A nanobody against farnesyl pyrophosphate synthase

The target was farnesyl pyrophosphate synthase from Nematocera, an enzyme of isoprenoid biosynthesis, and the sequence used may be just one domain of it.

Target sequence: MEQYKTIAIHKTGSGYYLTIASALHLAGYTSPEIFQQAKEILLDIGLFFQIQDDFIDCFGDPKLTGKIGTDIKDGKCTWLSVTCVQRATDAQKEIMREYFGKDDTKAVARVKQLYEELCLPDIYATYEEEFSKRIKRQIDQISQKIPGKIFLFILDKIFKRNL

Starting nanobody: QVQLQESGGGLVQPGGSLRLSCAASGSIDSNYPFGWYRQPPGKQREWVATISSKGKPRYADSVKGRFAISRDNAKNTVYLQMNDLKPEDTAVYYCNATDYSGTSWGQGTQVTVSS

The predicted pose of the binder on its target:
């Protein structure tokens, strides 16, 4: 999980931080507290995007996403596979060893069934809801000091991805 | 970090009932799903039941119709009502809680079904 989070943070969250940190600096917002708050918000957004992408690859509707997911058959290290291994019994880990990473529709279906037995979709749905509430509160707090419309725009893009 | 404590285990005769509790404390947001697992003597740990954040239960086939999982979010507590207990239900019972960042396990409570 920690390696997964590290990769996700470097891949997505840093891009938002650099853009907004540059805009804040040019507008004269130089408080270390404001920059730290902005950094925490943006790293949370980046991690959420990566977890969402992993979830949608497996459980997203292909008609809405425009693609069929491949992460299970390709044996990719995803939020789903990492969380599965943390929650699984030894017997369930043997299911992953046997079926994960195989280009076979029955094997992929068995891995998806295991993810559902472990409530991974519910863990994701709870995280999405709690993240939405937390990020809105954090943006409201920082908006009393800076233009909060930047963070609200990013938040809208995050939730519209789920449509 | 979430800490989990199981309770309610004990010795019971076949056909009897027990109610297990799993109390969560620490930094968990109370809306995440919980699971019950068991480890029979000399065997690997196995899944028993899961309850979603909104209270939707799922069960292993071996316990359907006999066990009921429920939750009280105000108390951060999950329950496992075990009815019509059989000798094969003898195990250490563990609860877990999983959020987006990891899974926490309890220390377990012993259930023994013996005549």
């Amino acid at each position: 999980m920690e390696q997964y989070k590290t990769i996700a943070i470097h891949k997505t969250g840093s891009g938002y931080y650099l853009t907004i940190a540059s805009a804040l600096h040019l507008a004269g917002y130089t408080s270390p507290e404001i920059f730290q708050q902005a950094k925490e918000i943006l790293l949370d957004i980046g991690l959420f995007f990566q977890i969402q992408d992993d979830f949608i690859d497996c459980f997203g509707d292909p008609k809405l996403t425009g693609k069929i997911g491949t992460d299970i058959k390709d044996g990719k290290c995803t939020w789903l596979s990492v969380t599965c291994v943390q929650r699984a019994t030894d017997a369930q880990k043997e299911i992953m060893r046997e079926y994960f990473g195989k280009d076979d529709t029955k094997a992929v279906a068995r891995v998806k069934q295991l993810y559902e037995e472990l409530c991974l979709p519910d863990i994701y749905a709870t995280y999405e809801e709690e993240f939405s509430k937390r990020i809105k509160r954090q943006i409201d707090q920082i908006s009393q000091k800076i233009p909060g419309k930047i963070f609200l725009f990013i938040l809208d893009k995050i939730f519209k991805r789920n449509l | 970090q979430v800490q989990l404590q199981e309770s309610g285990g004990g010795l019971v005769q076949p056909g009897g009932s027990l109610r297990l509790s799993c109390a969560a404390s620490g930094s968990i947001d109370s809306n995440y799903p919980f699971g019950w697992y068991r480890q029979p003597p000399g065997k690997q740990r196995e899944w028993v039941a899961t309850i979603s954040s909104k209270g939707k239960p799922r069960y292993a086939d071996s316990v359907k119709g006999r066990f009921a999982i429920s939750r009280d979010n105000a108390k951060n507590t999950v329950y496992l009502q075990m009815n019509d207990l059989k000798p094969e239900d003898t195990a250490v019972y563990y609860c877990n809680a999983t959020d987006y960042s990891g899974t926490s396990w309890g220390q377990g409570t012993q259930v023994t079904v013996s005549s």

The site was mostly helical, running from target Arg87 to Gln92 and from Glu116 to Arg134, with hydrophobic Ile123 and Tyr127 among many acidic residues. Numbering is sequential along each chain rather than by an antibody scheme, and every mutation was in the binder. All structures and binding outcomes here were computed, with no measurement behind them.

All told, the first mutant, N31S+S53N+T98M, was predicted to bind about as well as the starting design. Binder positions 31, 53 and 98, one in each CDR, gave up hydrogen bonds to target Thr126, Glu130 and Arg87. In a shifted pose, Met98 packed against target Cys119 and Ile123, and the binder's Asp99 backbone bonded to Arg87, perhaps compensating.

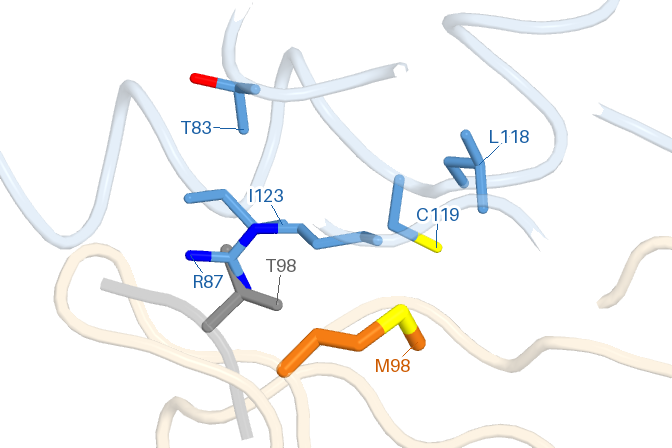
T98M near target Arg87, Cys119 and Ile123, with the old side chain gray, the new one orange and target residues blue. The close-ups each come from a single predicted structure, whose polar contacts are dashed; the description keeps to bonds found in a majority of the models.

S52N+Y100D+S101I was flagged with a large drop in predicted affinity. No reliable pose emerged. Binder Ser52 had rested on target Asp122, and Tyr100 on target Tyr127, so trading that ring for a small acid plausibly removed useful packing.

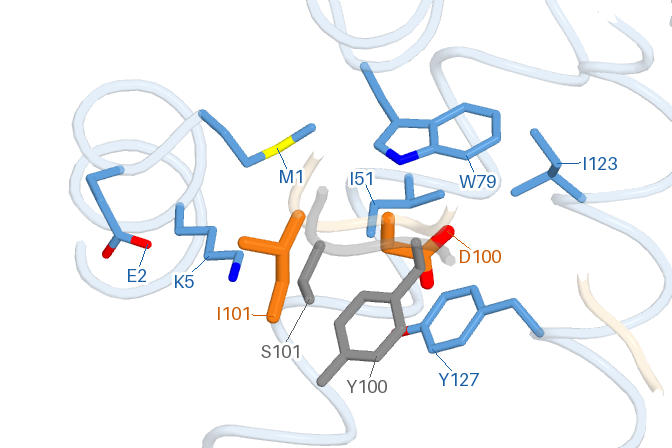
Y100D+S101I laid onto the earlier pose, near target Lys5, Trp79 and Tyr127.

G35Q+S52D+T98I left the modelled hold on the target about as it was. The binder shifted, and its Gln35 in CDR1 bonded to the backbone of target Glu117. Asp52 only grazed target Asp122, while Ile98 kept packing on Ile123 but lost the hydrogen bond to Arg87. Gains and losses seemed to cancel.

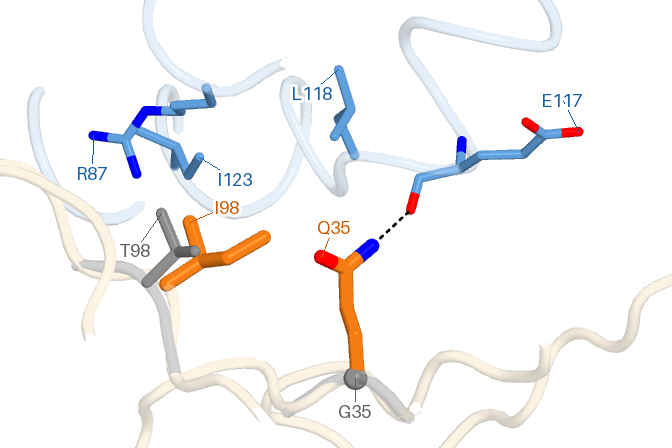
T98I+G35Q near target Arg87, Glu117 and Ile123, with the old binder laid onto the new pose.

With Y32I+Y100K+G102D, the binder was expected to bind less tightly. Its two tyrosines had covered target Ile123, Thr126 and Tyr127. Losing both rings may have left that surface poorly covered, though the pose was too uncertain to tell.

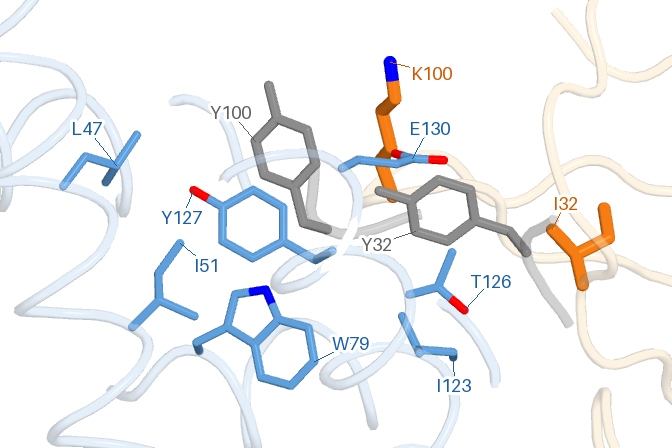
Y100K+Y32I near target Ile123, Thr126 and Tyr127.

The predicted effect of G35T+T50Y+N96D on binding was strongly negative. Binder Thr50, in CDR2, had bonded to the target's Glu117 backbone and packed on Cys119, while the other two positions only brushed Arg87. Tyrosine may have been unable to reproduce that close fit, but no dependable pose was found.

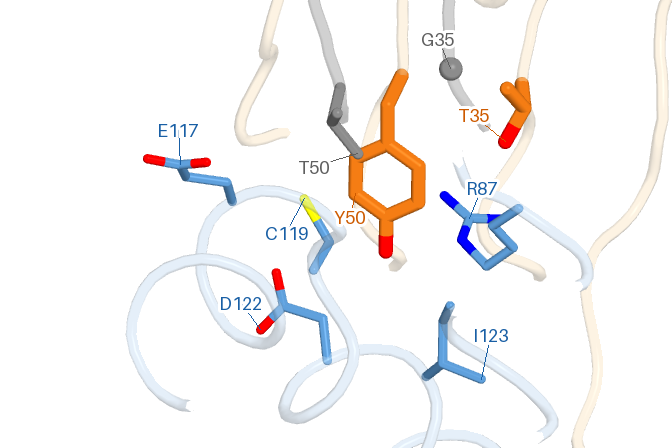
T50Y+G35T near target Arg87, Glu117 and Cys119.

For T98D+G102K, the computed verdict was much weaker binding. Binder Thr98 had touched both Arg87 and Ile123 of the target. Aspartate might suit the arginine, but a charge against isoleucine is generally costly. Without a trustworthy pose, Lys102 was equally open to suspicion.

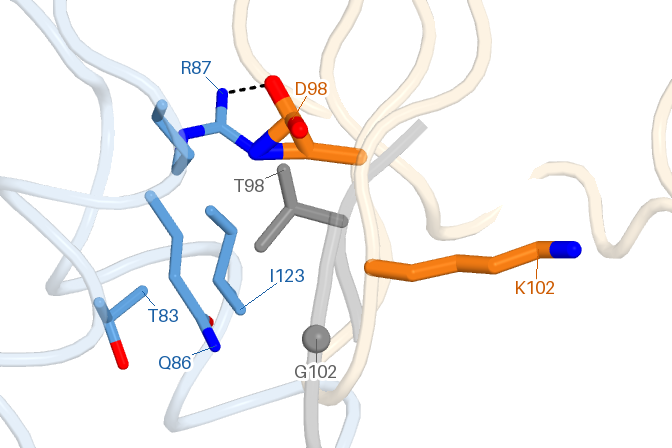
T98D+G102K near target Gln86, Arg87 and Ile123.

Overall, N31S+Y100F was predicted to bind more strongly, and it became the current lead. Binder Ser31 merely rested on target Thr126, giving up the asparagine's hydrogen bonds. The pose shifted, and Phe100 packed among target Ile51, Trp79, Ile123 and Tyr127, its backbone bonding to Arg87 instead of Trp79. The binder's Asp99 backbone also bonded to Arg87. Better burial of the ring was a plausible cause, although neither mutation was tested alone.

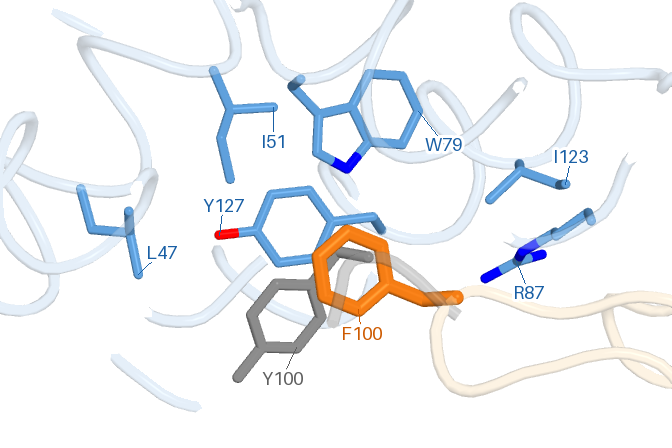
Y100F near target Ile51, Trp79, Arg87, Ile123 and Tyr127.

Predicted affinity fell sharply for S31E+F100W. No convincing pose remained. Tryptophan may have outgrown the space that binder Phe100 filled, or Glu31, replacing a serine on target Thr126, may have been repelled by nearby target Glu129 and Glu130.

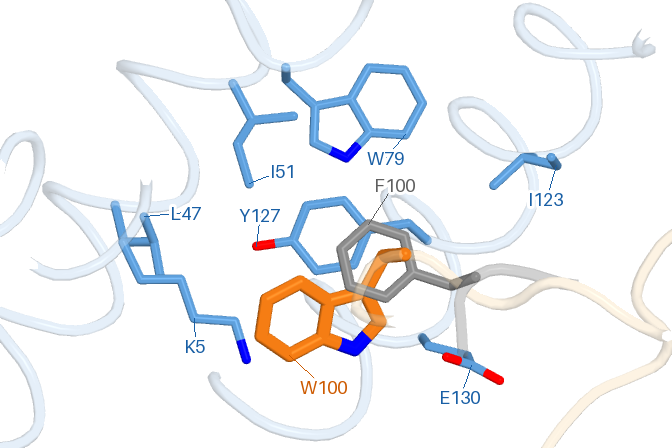
F100W near target Ile51, Trp79, Ile123 and Tyr127.

T50G+S52A+T103I loosened the modelled hold relative to the current lead. Binder Ala52 and Ile103 gained packing on target Asp122 and Arg87. However, Gly50 lost the threonine's contacts with target Glu117 and Cys119, and binder Ser53 lost its hydrogen bonds to Asp122. The new packing apparently could not replace those CDR2 anchors.

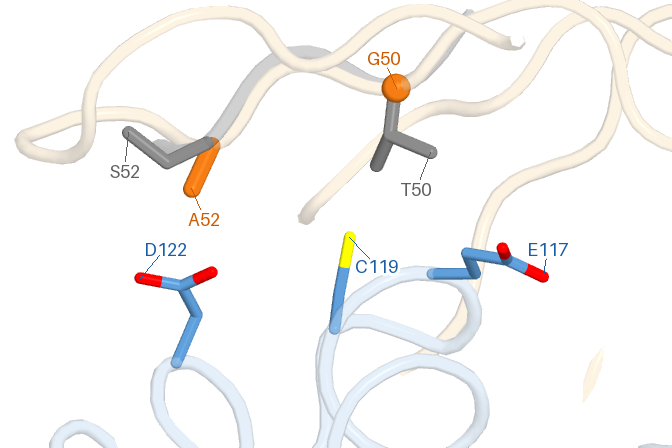
T50G+S52A near target Glu117, Cys119 and Asp122.

With T98S, the binder was expected to bind more tightly, and this mutant became the current lead. Removing a methyl group kept binder position 98 against target Ile123 but ended its packing on Arg87. The contacts did not explain the gain, though a smaller side chain may have let CDR3 settle more comfortably.

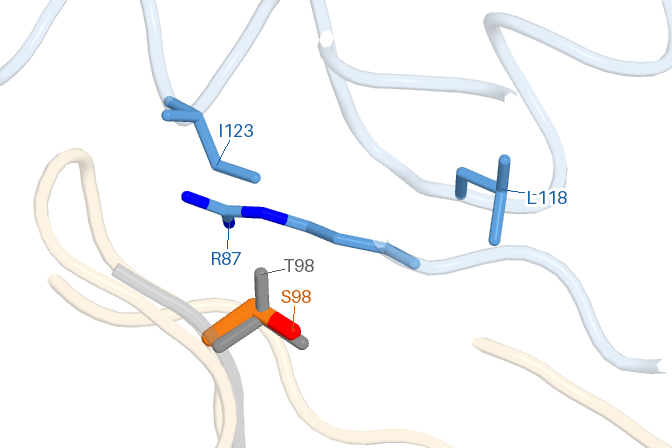
T98S near target Arg87, Leu118 and Ile123.

S31R+T50D+S53T had a strongly negative effect on predicted binding. The pose could not be resolved. Binder Ser31 had scarcely met the target, but Thr50 and Ser53 had bonded to target Glu117 and Asp122. An aspartate at position 50 would bring negative charge toward that acidic stretch, a possible source of trouble.

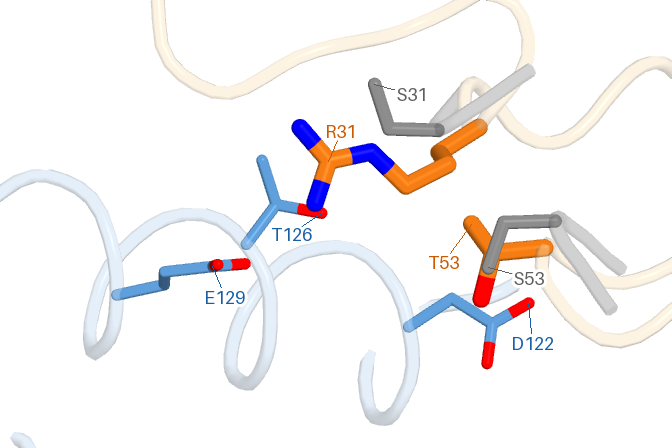
S31R+S53T laid onto the earlier pose, near target Asp122, Thr126 and Glu129.

The computed verdict on S98M+G102D was weaker binding. Binder Met98 added target Cys119 to the existing Ile123 contact, and Asp102, like the glycine before it, only skimmed Arg87. Binder Asp29 came close to target Glu130, so repulsion may have contributed, as may the loss of the small serine.

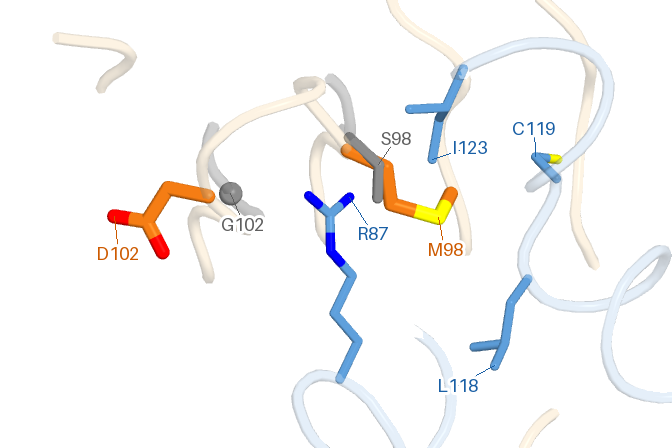
S98M+G102D near target Arg87, Cys119 and Ile123.

Taken together, S31Y+F100M+T103G was predicted to bind far more weakly. Binder Tyr31 gained packing and hydrogen bonds at target Thr126 and Glu129, while Gly103 lost a marginal contact with Arg87. Met100 still reached target Trp79 and Tyr127, exchanging Ile51 for Ile123. These contacts hardly explained so large a fall, though flexible methionine may have been a poor substitute for a rigid ring.

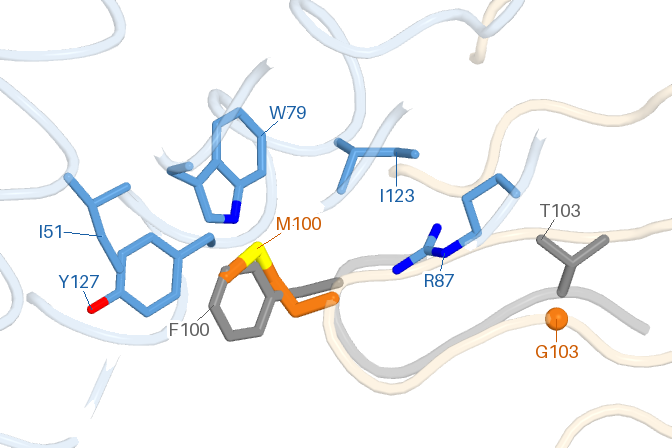
F100M+T103G near target Trp79, Arg87, Ile123 and Tyr127.

R58N+F100Y+S101T raised the predicted affinity and became the current lead. In CDR2, binder Asn58 packed on target Glu117, giving up the arginine's salt bridge to Glu116. The restored Tyr100 left target Ile51 and Trp79 to lie along Thr126, Tyr127 and Glu130, keeping its backbone bond to Arg87 and adding one to Thr126. Binder Asp99 also gained packing on Thr126, while Thr101 stayed peripheral. That more polar setting may have suited tyrosine, but no mutation could be credited individually.

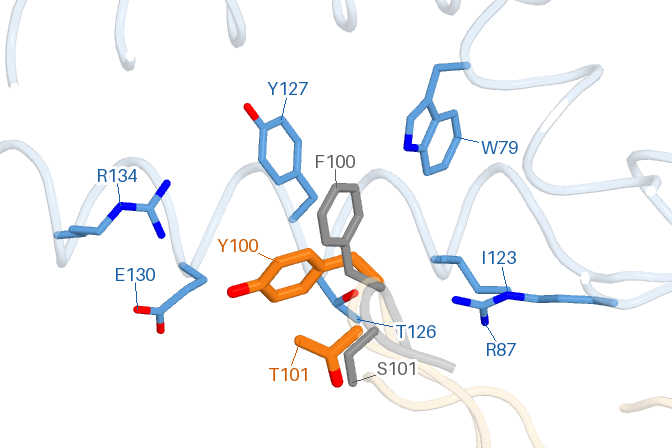
F100Y+S101T near target Arg87, Thr126, Tyr127 and Glu130.

P57T left the modelled grip essentially unchanged, and the current lead stayed. Neither proline nor threonine at this CDR2 position made steady contact with the target, which probably explained the indifference.

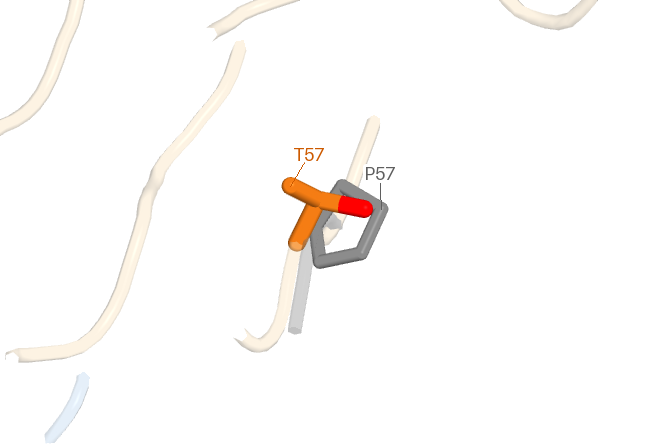
P57T, with no target residue close enough to be drawn.

With D99L+Y100R+G102L, the binder was expected to bind far less tightly. Its Asp99 and Tyr100 had held target Arg87 through their backbones and packed on Thr126. Arginine might have paired with target Glu130, but no credible pose appeared, suggesting that this part of CDR3 needed shape more than an opposite charge.

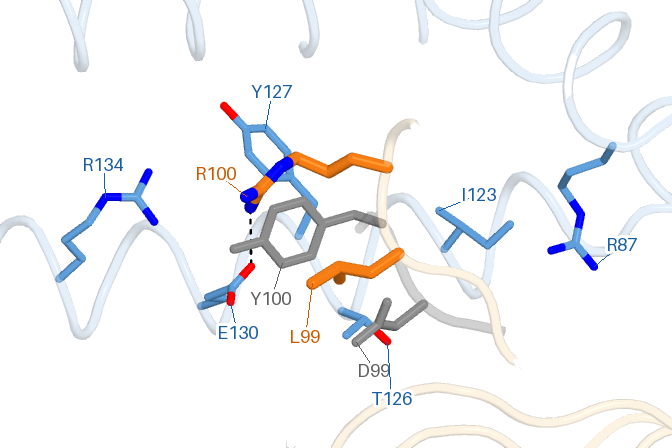
Y100R+D99L near target Arg87, Thr126, Tyr127 and Glu130.

The predicted effect of S98A was strongly negative. Binder Ala98 packed on target Arg87 instead of Ile123, the pose shifted, and neighbouring Asp99 lost its contacts with Arg87 and Thr126. Only a hydroxyl had been removed, so that group may have helped position the loop, although it had shown no hydrogen bond to the target.

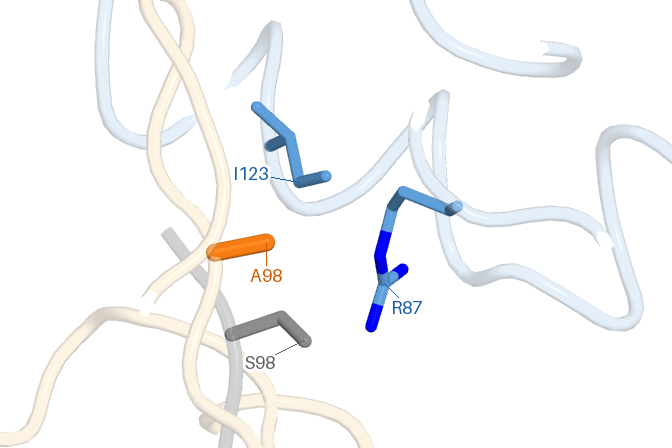
S98A near target Arg87 and Ile123.

The best design overall was therefore the lead reached with R58N+F100Y+S101T. It differed from the start by N31S+R58N+T98S+S101T and was predicted to bind far better, with an interface modelled at moderate confidence.

Final nanobody: QVQLQESGGGLVQPGGSLRLSCAASGSIDSSYPFGWYRQPPGKQREWVATISSKGKPNYADSVKGRFAISRDNAKNTVYLQMNDLKPEDTAVYYCNASDYTGTSWGQGTQVTVSS

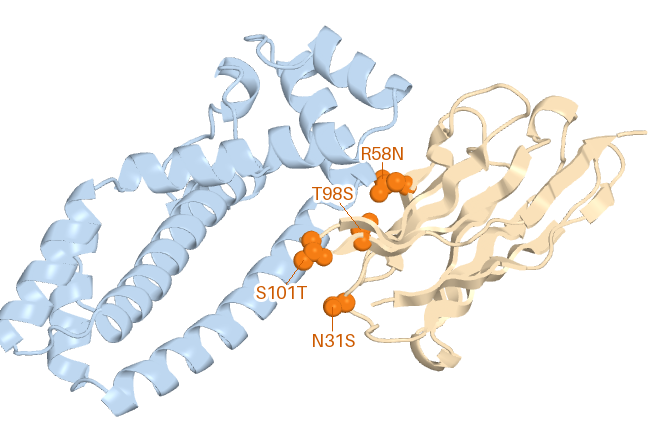
The final complex, with the target pale blue, the binder pale orange and the side chains that differ from the start as orange spheres.

What did this target want? The predictions favored a CDR3 with serine at binder position 98 against target Ile123, the backbones of positions 99 and 100 bonded to target Arg87, and phenylalanine or tyrosine at 100 against target Tyr127. The serine had the cleanest support, since it outperformed both threonine and alanine in single mutations. In CDR2, they favored keeping the small hydroxyl residues Thr50 and Ser53, bonded to the target's Glu117 backbone and to Asp122, while the salt bridge from position 58 was dispensable. Binder Pro33, Tyr37 and Trp47 also packed on the target but were never varied.

The predictions argued against alanine at binder position 98 and, less directly because other mutations came along, against replacing Thr50 or putting a charged residue, methionine or tryptophan at 100. Extra contacts alone did not ensure better predicted binding, and the favored designs kept small polar side chains around a well-seated aromatic ring.